Designing a minibinder against an SCP domain-containing protein

A phenylalanine sits beside a leucine on a loop of the target, an SCP domain-containing protein. The site runs from this hydrophobic loop across neighboring strands to a helical surface rich in charged residues. All structures and binding changes here come from computation, not from experiment.

Target sequence: MDSNELQLFNKINNARADNGCAPLKRSTSLTRSSEAEAKQRAADDTLDDGNTSSKAAAGGDNWSADRAFDRMMSQNKPTLLNCGLTTMSVGRGTATYERCTLFLICSDRTRVGWVATFR

The starting binder, with 70 residues and three helices: MPKITFETLEELLIEWMESGSPEIEELLEKLLQRLVDEGDNELIEKFKKAYFKEEAEQEKREEEEEERRN

In silico complex, binder last:
Amino acid sequence: MDSNELQLFNKINNARADNGCAPLKRSTSLTRSSEAEAKQRAADDTLDDGNTSSKAAAGGDNWSADRAFDRMMSQNKPTLLNCGLTTMSVGRGTATYERCTLFLICSDRTRVGWVATFR
Amino acid sequence: MPKITFETLEELLIEWMESGSPEIEELLEKLLQRLVDEGDNELIEKFKKAYFKEEAEQEKREEEEEERRN
Repeated sequence: MDSNELQLFNKINNARADNGCAPLKRSTSLTRSSEAEAKQRAADDTLDDGNTSSKAAAGGDNWSADRAFDRMMSQNKPTLLNCGLTTMSVGRGTATYERCTLFLICSDRTRVGWVATFR
Repeated sequence: MPKITFETLEELLIEWMESGSPEIEELLEKLLQRLVDEGDNELIEKFKKAYFKEEAEQEKREEEEEERRN
């Protein structure tokens, strides 16, 4: 996990500690698949579609780890705070796209996807 | 008929960004189309710079408000 991914990892573990749960161990085996999913969801603009009882997904334009954490707590709090989980990996991925407004104002923008995978 | 000024465009831009008014959006599009038809590329570029400046300032304000709540 890189420094951005570690920021989100640590935020989730801090929230778990506040809820009386044990901190999750890092899972290096799931990091690459979490990163690939995050990148794909940024590319497809399906940033929130990966939420399950074992996975949290969030993202948006230039989203920080803090913003991703807030969205995950809003959309998938029971998974993040499930004290029965033991391991977690966080993956971050990006994709660029063009956005146009007022028919002629266009810019390249970056979606940042965040996926936390739990076991 | 009236000459399009940057001040008028900027005022409309700020109001549109605060309100999301479809009426102001339509007016901005009509004025910008006139500038395209007249070939006033300098005013178009000046407006684009103002747009991105206001967009960046609005995003910064939203981040600061979110941090204050946390």

Each design is compared with its parent, the best design up to that point.

1. What happens with E to A at position 63, where the binder's third helix makes no steady contact with the target? The predicted effect is neutral, and the parent stays. The alanine makes no steady contact either. Binder E66 loses its salt bridge to target R67, and binder N70 its hydrogen bond to target D70, so these links seem to count for little in this pose.

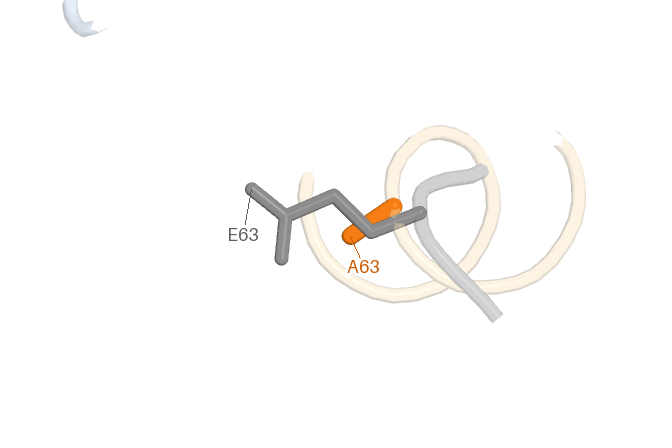
E to A at binder position 63, with no target residue near enough to draw; in the close-ups, old side chains are gray, new ones orange and target residues blue. Dashes in these pictures mark polar contacts in a single prediction; the text follows the consensus of the predictions, so the two can differ.

2. Binder F52, in the third helix, lies against target strand residues I105 and S107. How does F to Q at position 52 fare? The predicted effect is strongly negative, and the change is dropped. The complex can no longer be modelled with confidence. A polar amide is probably a poor substitute for an aromatic ring covering the isoleucine.

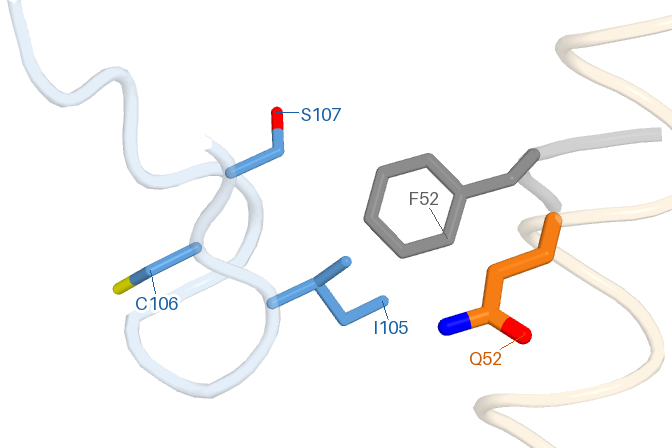
F to Q at binder position 52, with target I105, C106 and S107.

3. What follows from F to L at position 6, a first-helix residue with no lasting target contact? Predicted binding is about the same, so the parent is kept. Leucine also stays clear of the target and presumably preserves the hydrophobic character of the position.

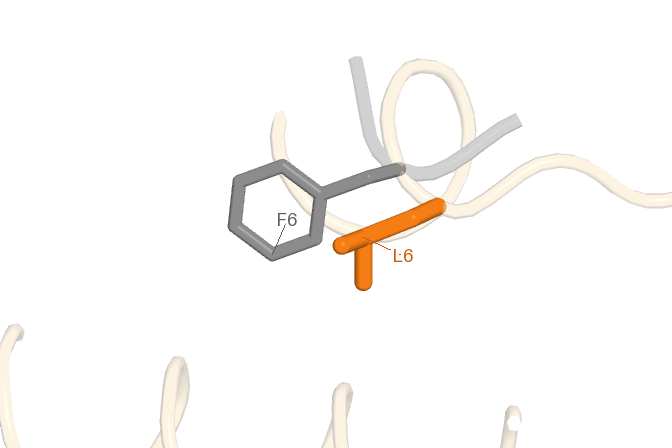
F to L at binder position 6, with no target residue near enough to draw.

4. Binder S19, also in the first helix, has no steady partner on the target. What does S to T at position 19 do? It has no appreciable predicted effect and is not retained. Threonine keeps the hydroxyl and adds a methyl group, but finds no partner either.

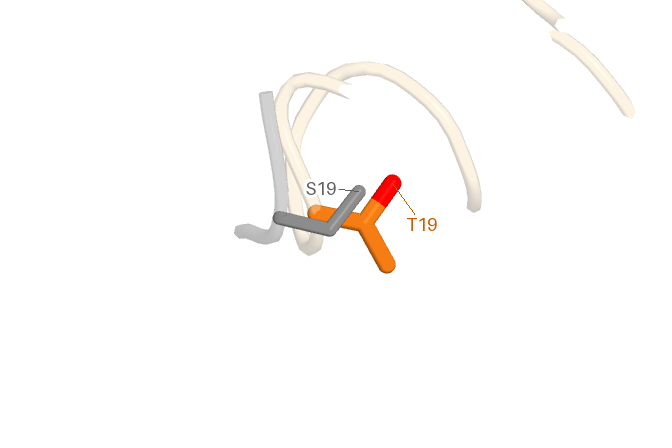
S to T at binder position 19, with no target residue near enough to draw.

5. How does the design respond to E to V at position 29, where the second helix rests on target loop residues L102 and F103? The predicted effect is neutral, leaving the parent in place. Valine touches the same pair, and binder V36 now meets F103 too. The glutamate probably contributes through its carbon atoms, with its charge being dispensable.

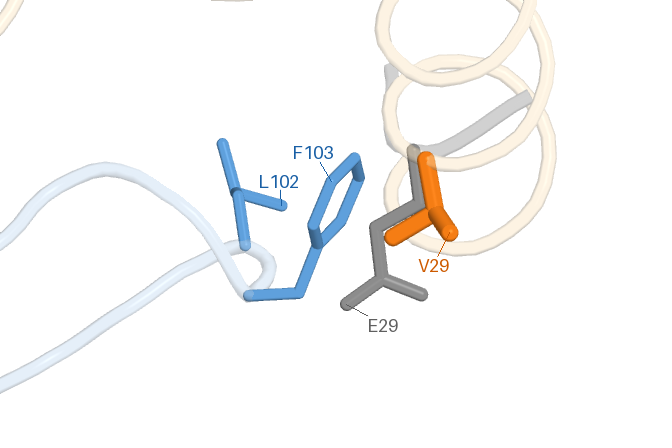
E to V at binder position 29, with target L102 and F103.

6. The binder's last residue, N70, hydrogen-bonds to target D70. What comes of N to Q at position 70? The prediction hardly moves, and the parent stands. The longer amide only grazes D70, and the salt bridge from binder E66 to target R67 disappears. As in design 1, neither link appears essential to this parent.

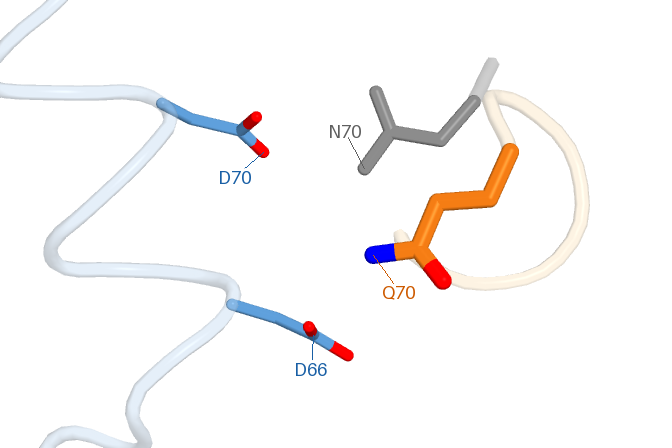
N to Q at binder position 70, with target D66 and D70.

7. What is the result of F to E at position 47, where a ring on the third helix contacts target L102 and I105? A large negative effect is predicted, and the design is discarded. No reliable bound arrangement emerges. The likely cause is the loss of hydrophobic packing, together with the cost of placing a charge against nonpolar side chains.

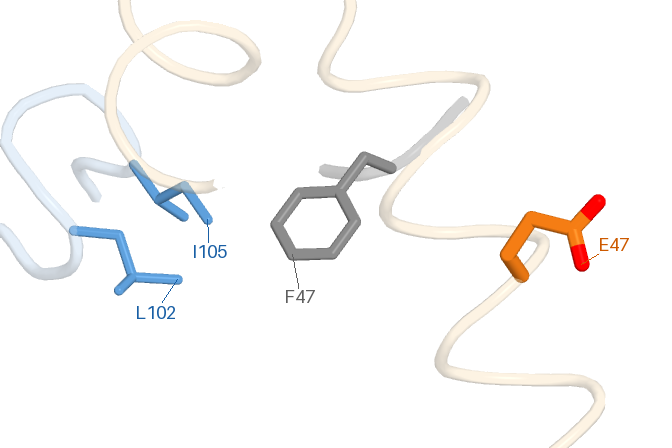
An overlay of F to E at binder position 47, with target L102 and I105.

8. Binder E55, in the third helix, forms salt bridges with target strand residues R99 and R109. Where does T in its place, E to T at position 55, lead? The predicted effect is negative, so the parent remains. The binder's placement becomes uncertain. Threonine is short and uncharged, and probably cannot satisfy the arginines.

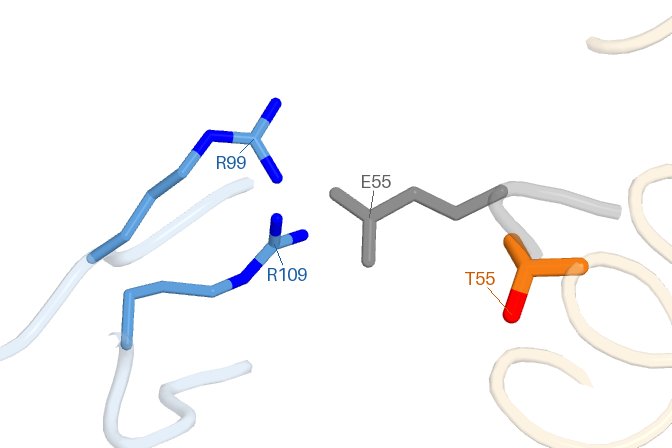
E to T at binder position 55, with target R99 and R109.

9. What about Y to F at position 51, where a third-helix tyrosine hydrogen-bonds to target T101 and leans on T101 and I105? The predicted effect is negligible, and the change is not adopted. The hydrogen bond goes with the hydroxyl, but the ring still touches both residues. This suggests that the packing matters more than the bond.

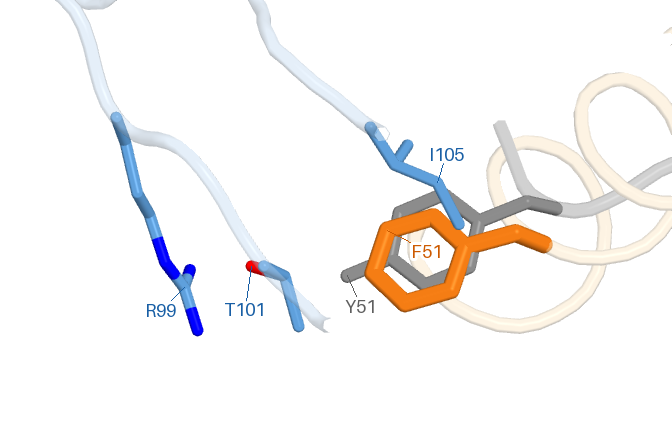
Y to F at binder position 51, with target R99, T101 and I105.

10. How does E to D at position 55 affect the binder, given that the glutamate pairs with target R99 and R109? Its predicted effect is negative, and glutamate stays. The model gives no dependable pose. Aspartate keeps the charge but is one carbon shorter. Taken with the threonine result, this suggests that charge alone is not enough and the side chain also needs reach.

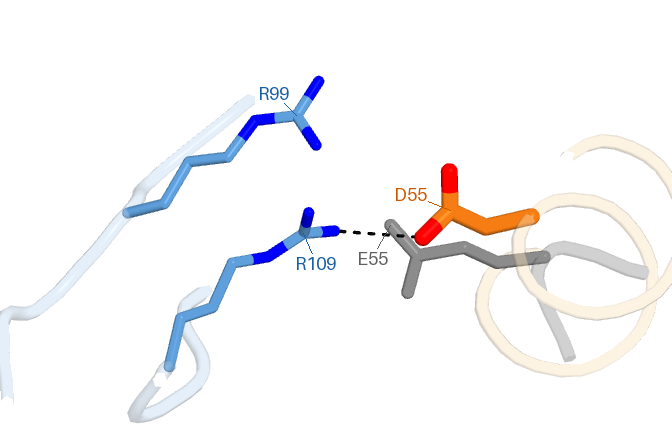
E to D at binder position 55, with target R99 and R109.

11. Binder E67, near the end of the third helix, has no steady target contact. What does E to K at position 67 bring? The predicted effect is strongly positive, and this design becomes the parent. Lysine forms a salt bridge with target D66 and lies against target D70, so the gain plausibly comes from offering a positive charge to an acidic patch. Neighboring contacts shift as well. Binder E66 now rests on target D70 and R71 but loses its bridge to R67, and binder N70 loses its hydrogen bond to D70. Binder E63 ends up close to target D66, which has the same charge.

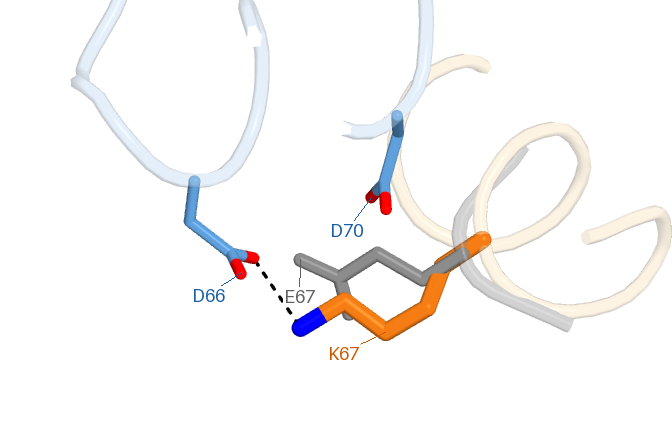
An overlay of E to K at binder position 67, with target D66 and D70.

12. What happens with L to I at position 28, where the second helix touches target L102? No real difference is predicted, and the parent carries on. Isoleucine keeps the contact, and either isomer appears to supply enough nonpolar surface.

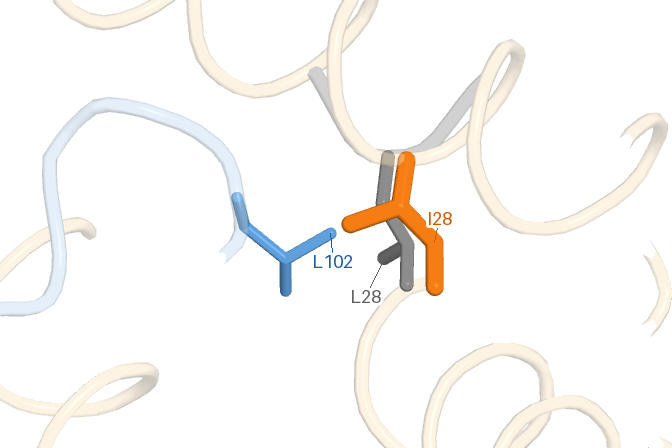
L to I at binder position 28, with target L102.

13. In the current parent, binder E63 touches target R67 and sits near target D66. How does E to A at position 63 fare in this setting? A positive effect is predicted, and this design is the new parent, carrying both A63 and K67. Alanine still touches R67, and binder E66 regains its salt bridge to that arginine. Removing the repulsion with D66 is the likely benefit. The same change is neutral in design 1, where E63 has no such neighbor, so the value of a change can depend on those made before it.

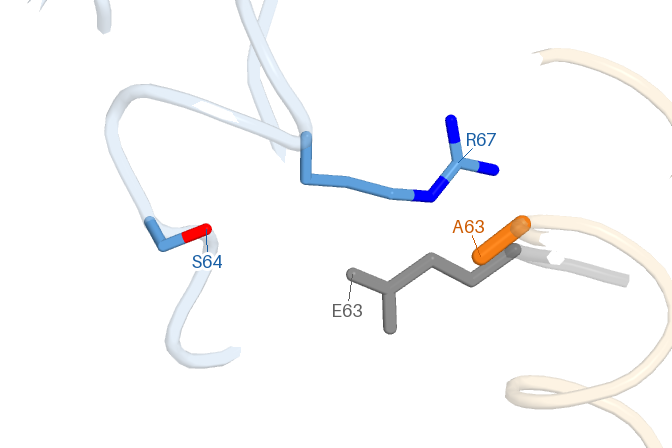
E to A at binder position 63, with target S64 and R67.

14. Binder E66 now forms salt bridges with target R67 and R71, hydrogen-bonds to S74, and lies against D70, R71 and S74. What does E to S at position 66 do? The predicted effect is negative and large, and the parent is retained. Serine merely brushes R67. Binder E59 switches from target R67 to R109, while binder A63 loses contact with R67 and binder W16 with T101. Serine apparently lacks the length and charge to hold this helical surface, although the E66 bridge to R67 seems expendable in the starting pose.

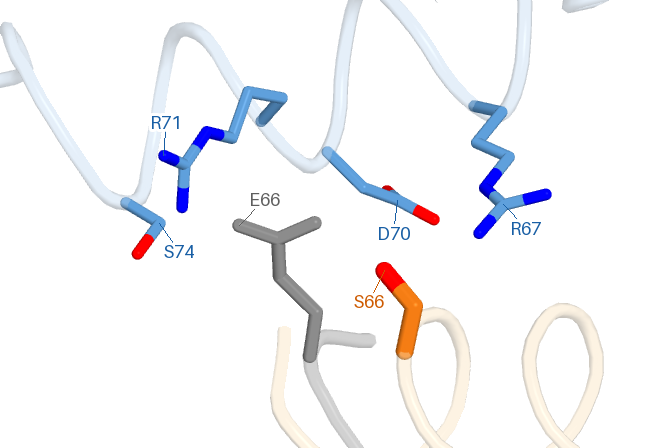
E to S at binder position 66, with target R67, D70, R71 and S74.

15. What follows from E to A at position 64, a third-helix residue without a steady target contact? The predicted effect is neutral, and the change is left out. Alanine gains no contact. Unlike its neighbor at position 63, this glutamate seems to have no repulsion to relieve.

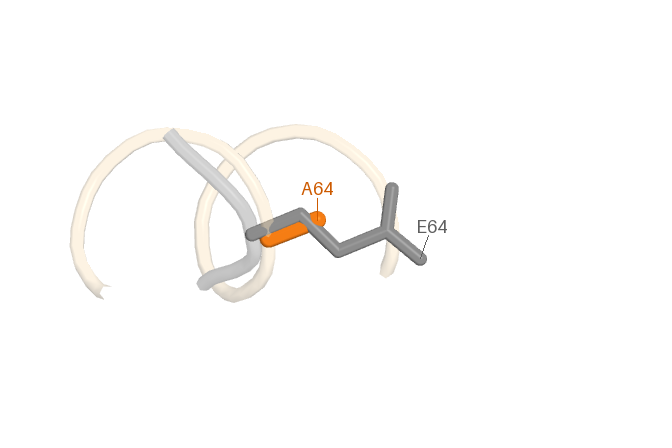
E to A at binder position 64, with no target residue near enough to draw.

16. Binder E29 still rests on target L102 and F103. How does E to P at position 29 turn out? Here the predicted effect is negative, and the parent is kept. Proline touches both residues, but other contacts go: binder W16 no longer meets target T101, and the hydrogen bonds from binder Y51 to T101 and from binder N70 to the target S74 backbone are lost. Since valine is tolerated here in an earlier parent, the lost charge is an unlikely cause. Proline lacks a backbone NH and may distort the second helix.

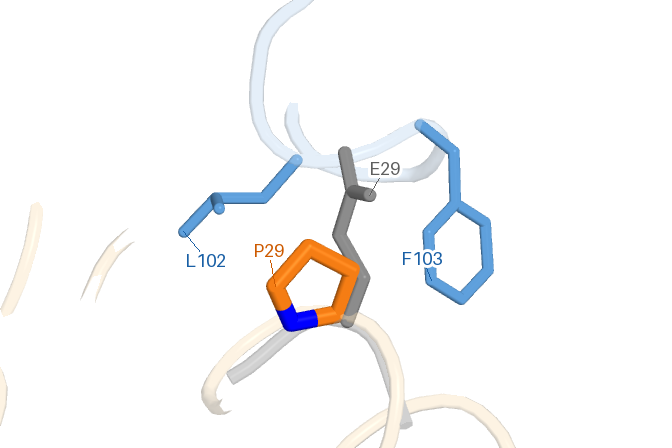
E to P at binder position 29, with target L102 and F103.

The best design overall is design 13, which combines E to K at position 67 with E to A at position 63. Its interface is modelled with confidence, and the predicted effect relative to the start is strongly positive.

Final sequence: MPKITFETLEELLIEWMESGSPEIEELLEKLLQRLVDEGDNELIEKFKKAYFKEEAEQEKREAEEEKRRN

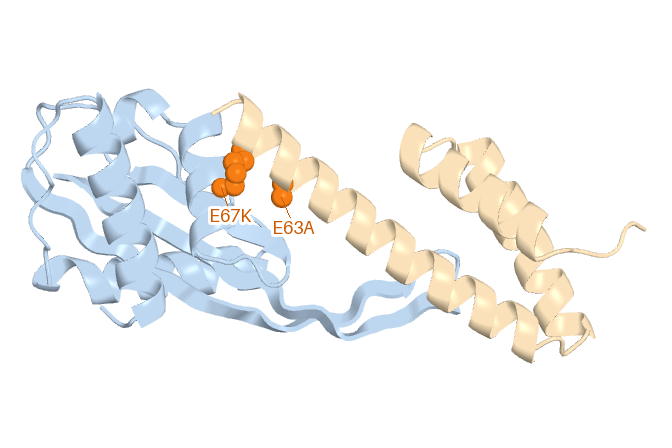
The whole final complex, with the target in pale blue, the binder in pale orange and the side chains that differ from the start as orange spheres.

What does this target want from a binder? Over target L102, F103 and I105, the predictions favor hydrophobic cover. Binder F47 and F52 appear central, and the polar or charged replacements tried there are costly. Position 51 accepts tyrosine or phenylalanine, position 28 leucine or isoleucine, and position 29 glutamate or valine, but proline at 29 is best avoided. Binder W16, L32, Q33 and K48 also contact this region, though their requirements are untested.

On the charged surfaces, the predictions favor complementary side chains with enough reach: glutamate at binder position 55 for target R99 and R109, glutamate at 66 for target R67 and R71, and lysine at 67 for target D66 and D70. With that lysine in place, they favor a small, uncharged alanine at 63. They disfavor shortening either key glutamate or leaving an acidic side chain beside target D66.